Client: The target is Cryptosporidium prefoldin subunit 4: MGSNEIGTGIEINYEDQKQINKFSSLLYYKTALTTKYNNLKEKLQTYQDATEEVTLSMDSDKLLLKIGESFFLATEDEVMKVIEEYKDETISKVMELSDKLSNIETEMSRLKTDLYAKFGSNINLDE

The starting minibinder is: QSAFEKLRPLEKNGVTEEDFREFKDDFFSLVADDDDDDEFAAEFTEDSLLTAFIFLWIFFFGLL

A model of the two together, with the target as the first chain:
């Protein structure tokens, strides 16, 4: 058998196969990035919660910071600075992933339009 | 190659190991272009990609 088929016998040429593979790759990549995006948003919330915990601490000179694999005794001001730096870095990564996800969705939408125009109701590209 | 035994149902519709290899290459090209996150890239094995490829063909393109 030398050609690929969709449904009960719709023949797929080489260009169609390339579009199908590209859409499939983008969808799988989008799924993985969405998980990473959601995990970063949760991490951002954790940093915001940590700020509240540090502010409510009664022992401001007895906080522990992890730097690499080491822990250091730190003041409230030192801990807040580190948390702020991690928070800013996380925000930057979230925005970057948001932009990537938007671009992926645009490209998938173009491919989806082309594939539906050719194959119609014989495919279902809804997520 | 036992990793490709999962492709047998798709082969009767003309979906081959070469088609999977092209999908895998496309996917890792996207990941390589993306970032420096080696931990993220390491999450994707050939088996996980093969499972996704089979699912996408069956679910979205109605091959079975």
């Amino acid at each position: 058998m030398g050609s690929n088929e969709i449904g009960t016998g719709i023949e797929i040429n080489y260009e169609d196969q390339k579009q199908i593979n590209k859409f499939s790759s983008l969808l799988y990549y989008k799924t993985a990035l969405t998980t990473k995006y959601n995990n970063l948003k949760e991490k951002l919330q954790t940093y915001q919660d940590a700020t509240e915990e540090v502010t409510l601490s009664m022992d401001s000179d007895k906080l522990l910071l992890k730097i690499g694999e080491s822990f250091f005794l730190a003041t409230e001001d030192e801990v807040m600075k580190v948390i702020e730096e991690y928070k800013d870095e996380t925000i930057s990564k979230v925005m970057e992933l948001s932009d990537k996800l938007s671009n992926i969705e645009t490209e998938m939408s173009r491919l989806k339009t082309d594939l539906y125009a050719k194959f119609g109701s014989n495919i279902n590209l809804d997520e | 190659q036992s990793a490709f035994e999962k492709l047998r149902p798709l082969e009767k519709n003309g979906v081959t190991e070469e088609d999977f290899r092209e999908f895998k290459d496309d996917f890792f090209s996207l990941v390589a272009d993306d970032d420096d996150d080696d931990e993220f890239a390491a999450e994707f094995t050939e088996d996980s990609l093969l499972t996704a490829f089979i699912f996408l063909w069956i679910f979205f393109f109605g091959l079975l």

Consultant: Nothing here comes from an assay; all structures and effects on binding are a model's predictions.

Client: What affinity change is expected from the binder swap F23H?

Consultant: A large decrease. In helix 2, F23 rests against target S24, S25 and Y28. With histidine, no reliable pose emerges, perhaps because its ring is smaller and more polar.

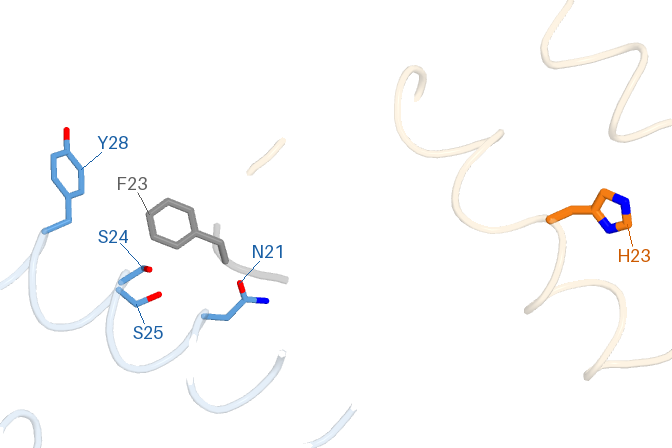
F23H overlaid on the earlier pose near target S24, S25 and Y28, with the old side chain gray, the new orange and target residues blue. Only one of the repeated predictions is pictured each time, with dashes for its possible hydrogen bonds; only those that persist from model to model count as bonds in the text.

Client: Are L49Y, F60P and F61Q together enhancing, neutral or detrimental?

Consultant: Strongly detrimental, by prediction. In helix 4, L49 meets target Y28, F60 meets L27 and L125, and F61 meets I6, I20 and L125. The variant has no dependable pose. Proline can disrupt helices and glutamine is polar, but no single swap can be blamed.

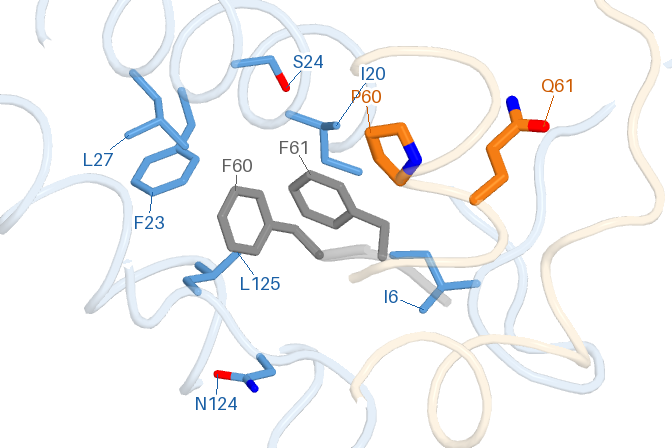
F60P and F61Q overlaid on the earlier pose near target I6, I20, L27 and L125.

Client: Should D26W go forward?

Consultant: No; it is predicted to undermine binding. D26, in helix 2, only grazes target N21, K22 and S25. Tryptophan leaves the pose uncertain and may be too bulky for this polar edge.

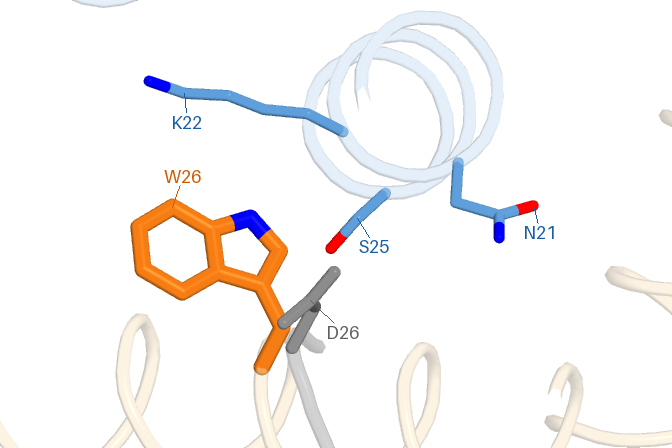
D26W beside target N21, K22 and S25.

Client: Does F40T favour or disfavour complex formation?

Consultant: It is predicted to disfavour it heavily. F40, in helix 3, covers target A32, L33 and K36. The variant finds no convincing pose; small, polar threonine probably cannot replace that cover.

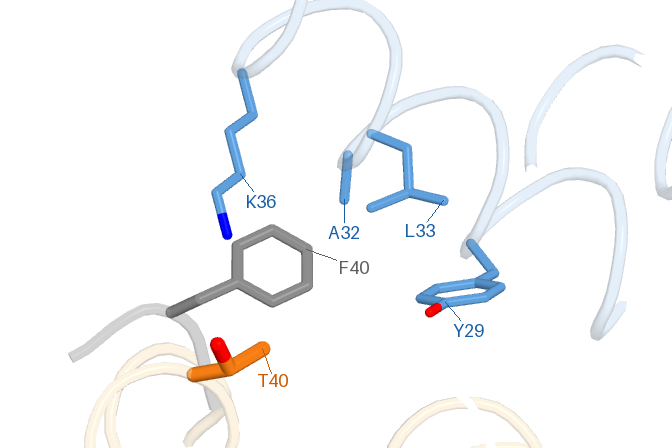
F40T near target A32, L33 and K36.

Client: How does F60M alter recognition of the target?

Consultant: Predicted recognition improves, and this variant replaces the start as the incumbent. Methionine keeps the contact with target L125 and the backbone hydrogen bond to N124, while trading L27 for I20. Its flexible, nonpolar chain may fit better than a rigid ring.

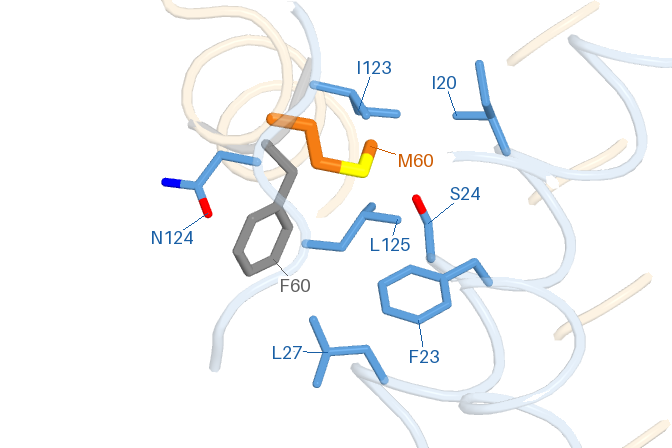
F60M among target I20, L27, N124 and L125.

Client: What affinity change is expected from S48A?

Consultant: None to speak of, so S48 stays. Either side chain at this helix 4 position just brushes target Y28, so the hydroxyl seems dispensable.

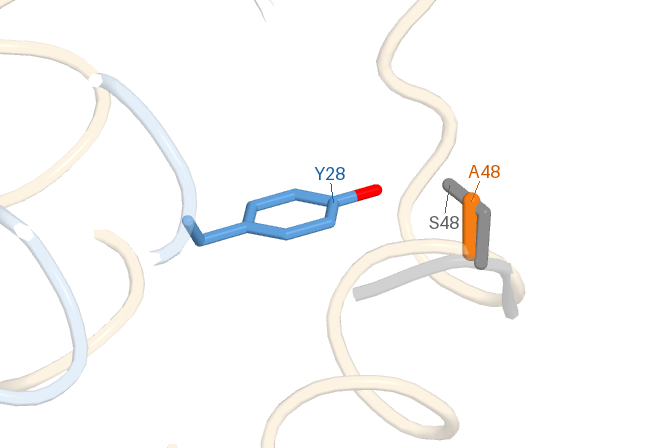
S48A beside target Y28.

Client: How would you classify E22I?

Consultant: Neutral in the model, so it is not kept. E22, in helix 2, skims target Y14, K18 and N21; isoleucine skims only N21. Hydrogen bonds shift elsewhere, including a new one from binder G14 to target Q17, without net benefit.

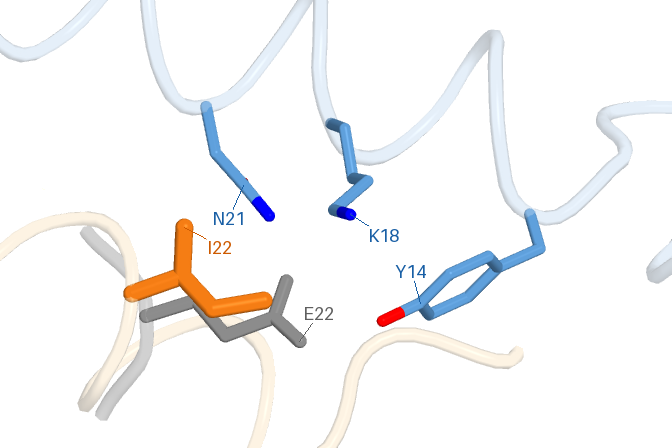
E22I near target Y14, K18 and N21.

Client: Should L56E be adopted?

Consultant: No; modelled binding weakens. Both side chains lie against target S24 and L27 from helix 4. The partners are unchanged, so the likely cost is placing a charge against nonpolar L27.

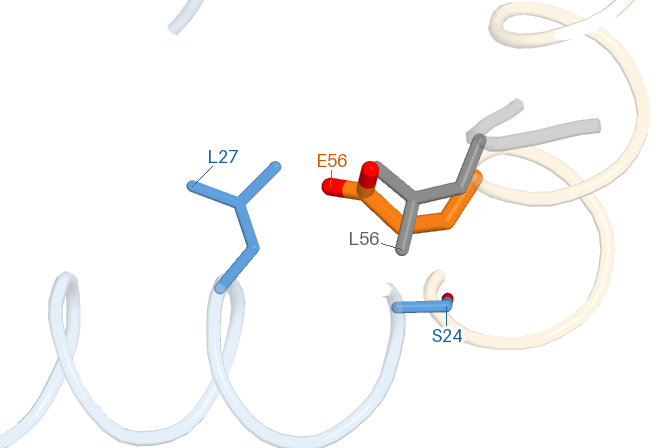
L56E against target S24 and L27.

Client: Is complex formation favoured by E22A?

Consultant: It is predicted to be unaffected, and E22 remains. Alanine, like isoleucine, retains only a faint touch on target N21, suggesting that this position contributes little in the incumbent.

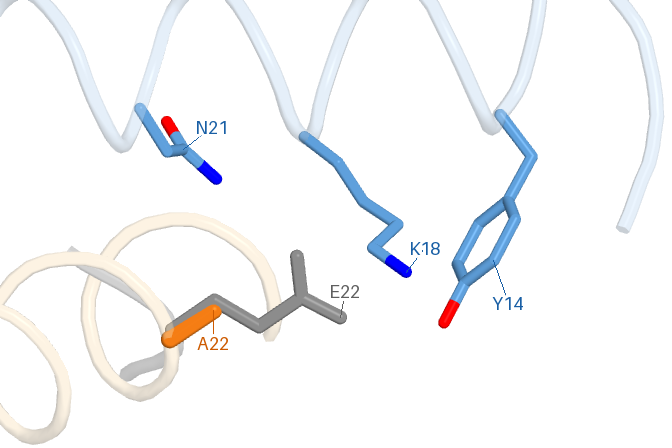
E22A near target Y14, K18 and N21.

Client: What does F23L do to recognition?

Consultant: Predicted recognition worsens sharply. The contacts with target S24, S25 and Y28 give way to an unresolved pose. Leucine is nonpolar, so hydrophobicity alone seems insufficient; a broad ring may matter.

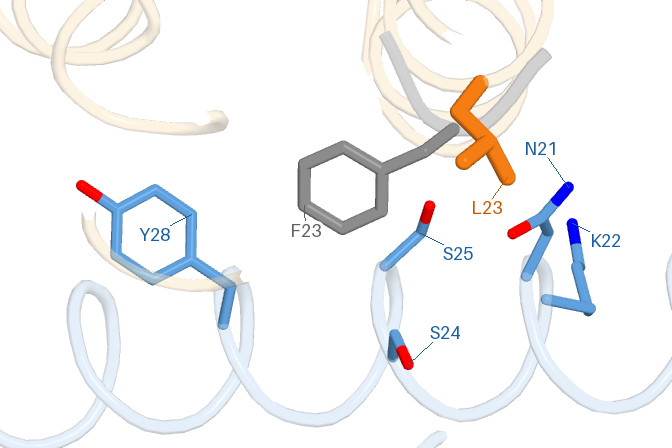
F23L overlaid on the earlier pose near target S24, S25 and Y28.

Client: What is the expected affinity change for F27W?

Consultant: A decrease. F27, in helix 2, touches both target Y28 and Y29, whereas tryptophan keeps only Y28. The larger ring apparently cannot settle against both.

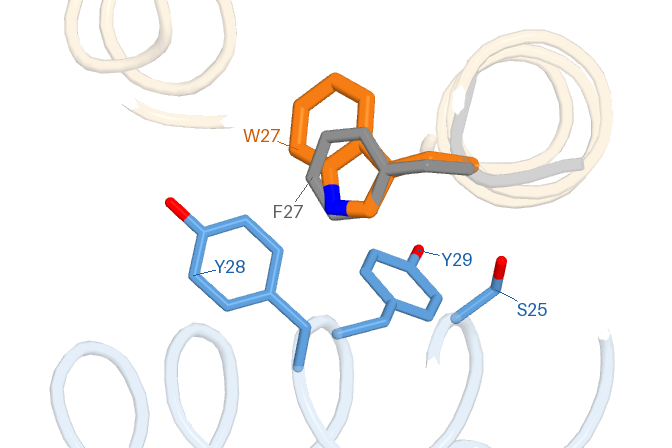
F27W beside target Y28 and Y29.

Client: Which category does L63H fall into?

Consultant: Neutral, as computed; the incumbent stands. L63, in the tail, contacts target I6, while histidine has no lasting partner. Elsewhere, binder D34 gains a hydrogen bond to target Y29 and binder D19 loses one to N21. The tail contact seems expendable.

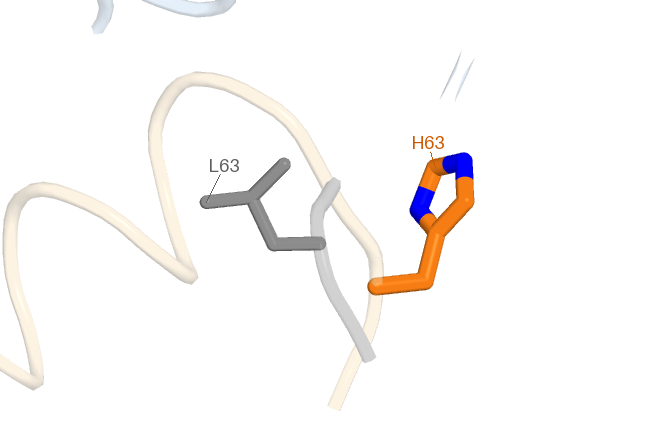
L63H with the old binder overlaid on the new pose and no target residue near enough to draw.

Client: Should F23W go forward?

Consultant: It is optional, as predicted binding is about the same, and F23 stays. Tryptophan still covers target S24, S25 and Y28, adds N21, and hydrogen-bonds to S24 instead of S25. Binder D19 loses its backbone bond to N21. Together with histidine and leucine, this suggests a need for a large, mostly nonpolar aromatic.

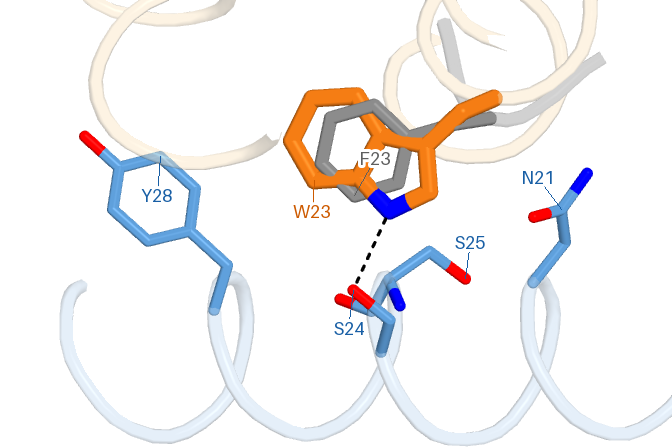
F23W against target N21, S24, S25 and Y28.

Client: Does F44L favour or disfavour the complex?

Consultant: The prediction strongly disfavours it. From the loop after helix 3, F44 spans target Y28 and A32. Leucine reaches only Y28, and binder F40 loses target L33, so the two phenylalanines may support each other.

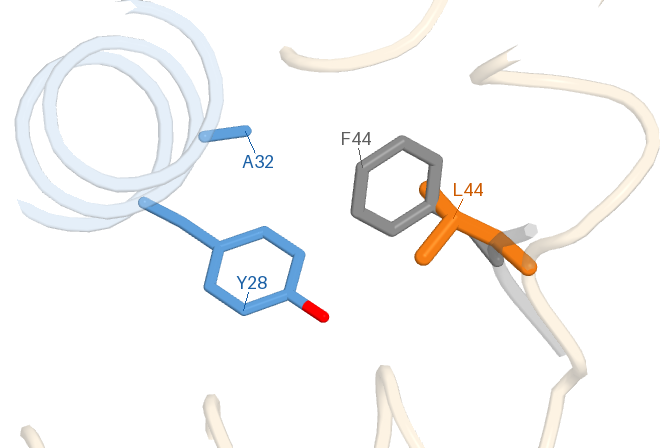
F44L beside target Y28 and A32.

Client: How does N13Y alter recognition?

Consultant: Modelled recognition improves, making this the incumbent. Both asparagine and tyrosine at this helix 1 position lean on target I6. The ring may offer more nonpolar surface, but the contacts alone don't explain the gain.

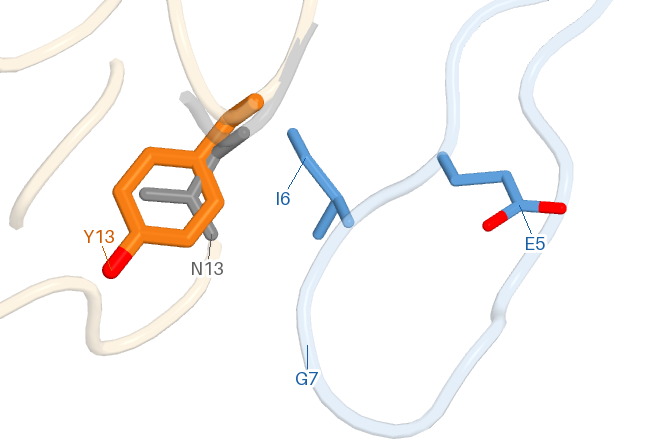
N13Y near target E5, I6 and G7.

Client: What affinity change is expected from L30T?

Consultant: A decrease. L30, in helix 2, nestles against target S25, L26 and Y29. Threonine keeps Y29 and hydrogen-bonds to K22, but gives up S25 and L26, while binder F23 loses target Y28. New polar contacts, including a salt bridge from binder D26 to K22, apparently cannot repay the lost packing.

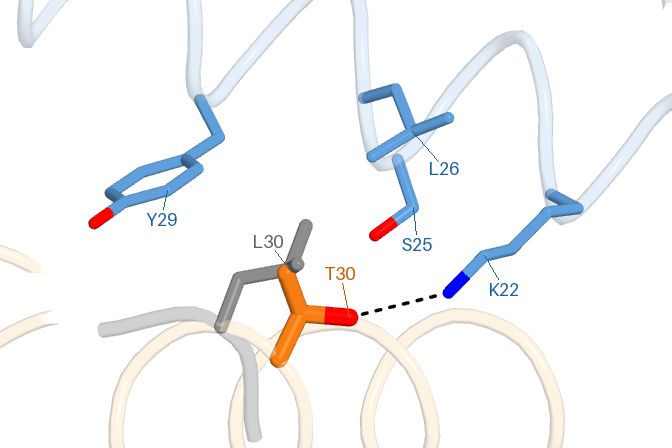
L30T near target K22, S25, L26 and Y29.

Client: How would you classify D26N, D38E and F59R together?

Consultant: Enhancing, by prediction, and the incumbent takes all three. In helix 4, F59 lay against target N124; arginine instead hydrogen-bonds to the backbone of D126, in an acidic stretch that may welcome positive charge. N26 touches target K22 more lightly than D26 did, and position 38, in helix 3, has no persistent contact either way. None can be credited alone.

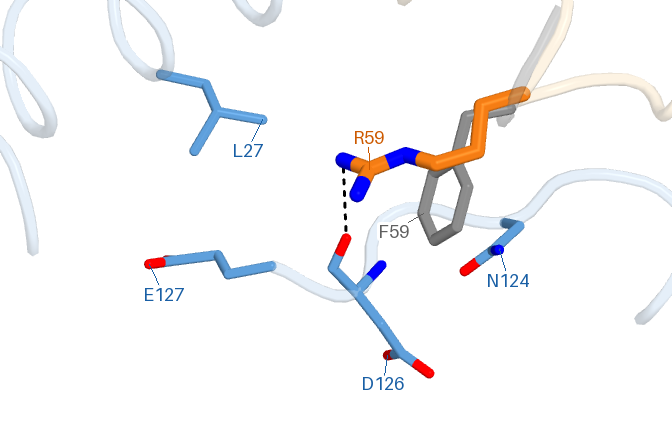
F59R near target N124, D126 and E127.

Client: Should V15Q, N26E and F40Q go forward together?

Consultant: No; predicted binding weakens. Loop residue 15, previously without a regular partner, gains a hydrogen bond to target Q17, and E26 forms a salt bridge with K22. But Q40 loses target L33 and scarcely reaches A32 and K36, and binder G14 and D19 lose hydrogen bonds. Losing the ring is a plausible cause, given F40T, though it is not isolated here.

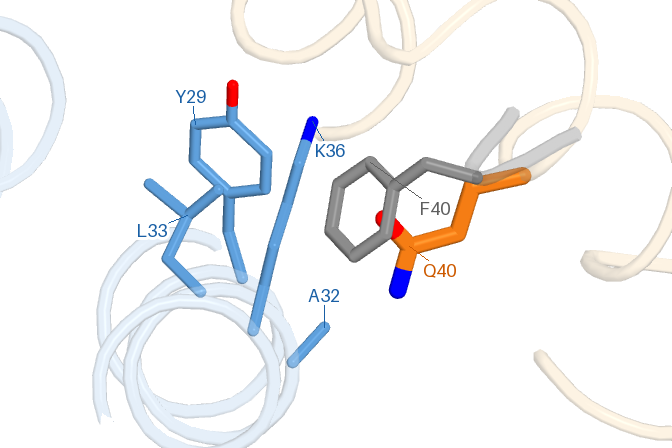
F40Q near target A32, L33 and K36.

Client: Which design is best overall?

Consultant: The one carrying N13Y, D26N, D38E, F59R and F60M, predicted to bind far better than the start: QSAFEKLRPLEKYGVTEEDFREFKDNFFSLVADDDDDEEFAAEFTEDSLLTAFIFLWIRMFGLL

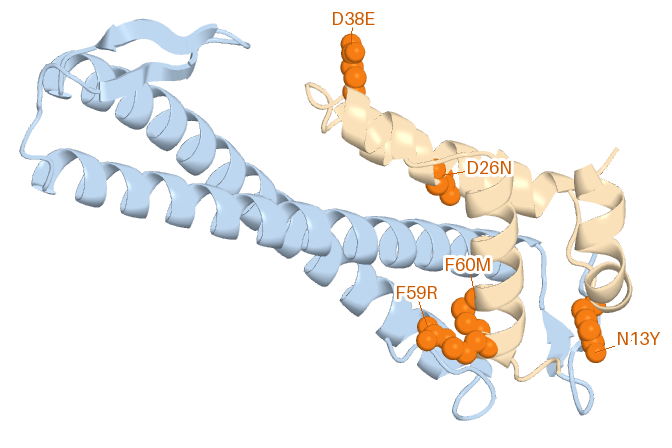
The final complex, with the target pale blue, the binder pale orange and side chains changed from the start as orange spheres.

Client: What does this target want from a binder?

Consultant: The predictions favour aromatic and nonpolar cover along the target helix from S24 to K36. That means phenylalanine or tryptophan at binder position 23, phenylalanine at 27, 40 and 44, and leucine at 30 and 56.

Around target I6, I20 and L125, they favour tyrosine at binder 13 and methionine at 60, alongside the retained W57 and F61. The best design also has polar contacts at its margins, none tested alone: binder R59 with target D126, D34 with K100, and D37 with K36. Binder positions 22, 48 and 63 tolerate the swaps tried.

The predictions argue against shrinking the aromatics at 23, 40 and 44, putting tryptophan at 26 or 27, charging position 56, or trading nonpolar packing for extra hydrogen bonds and salt bridges.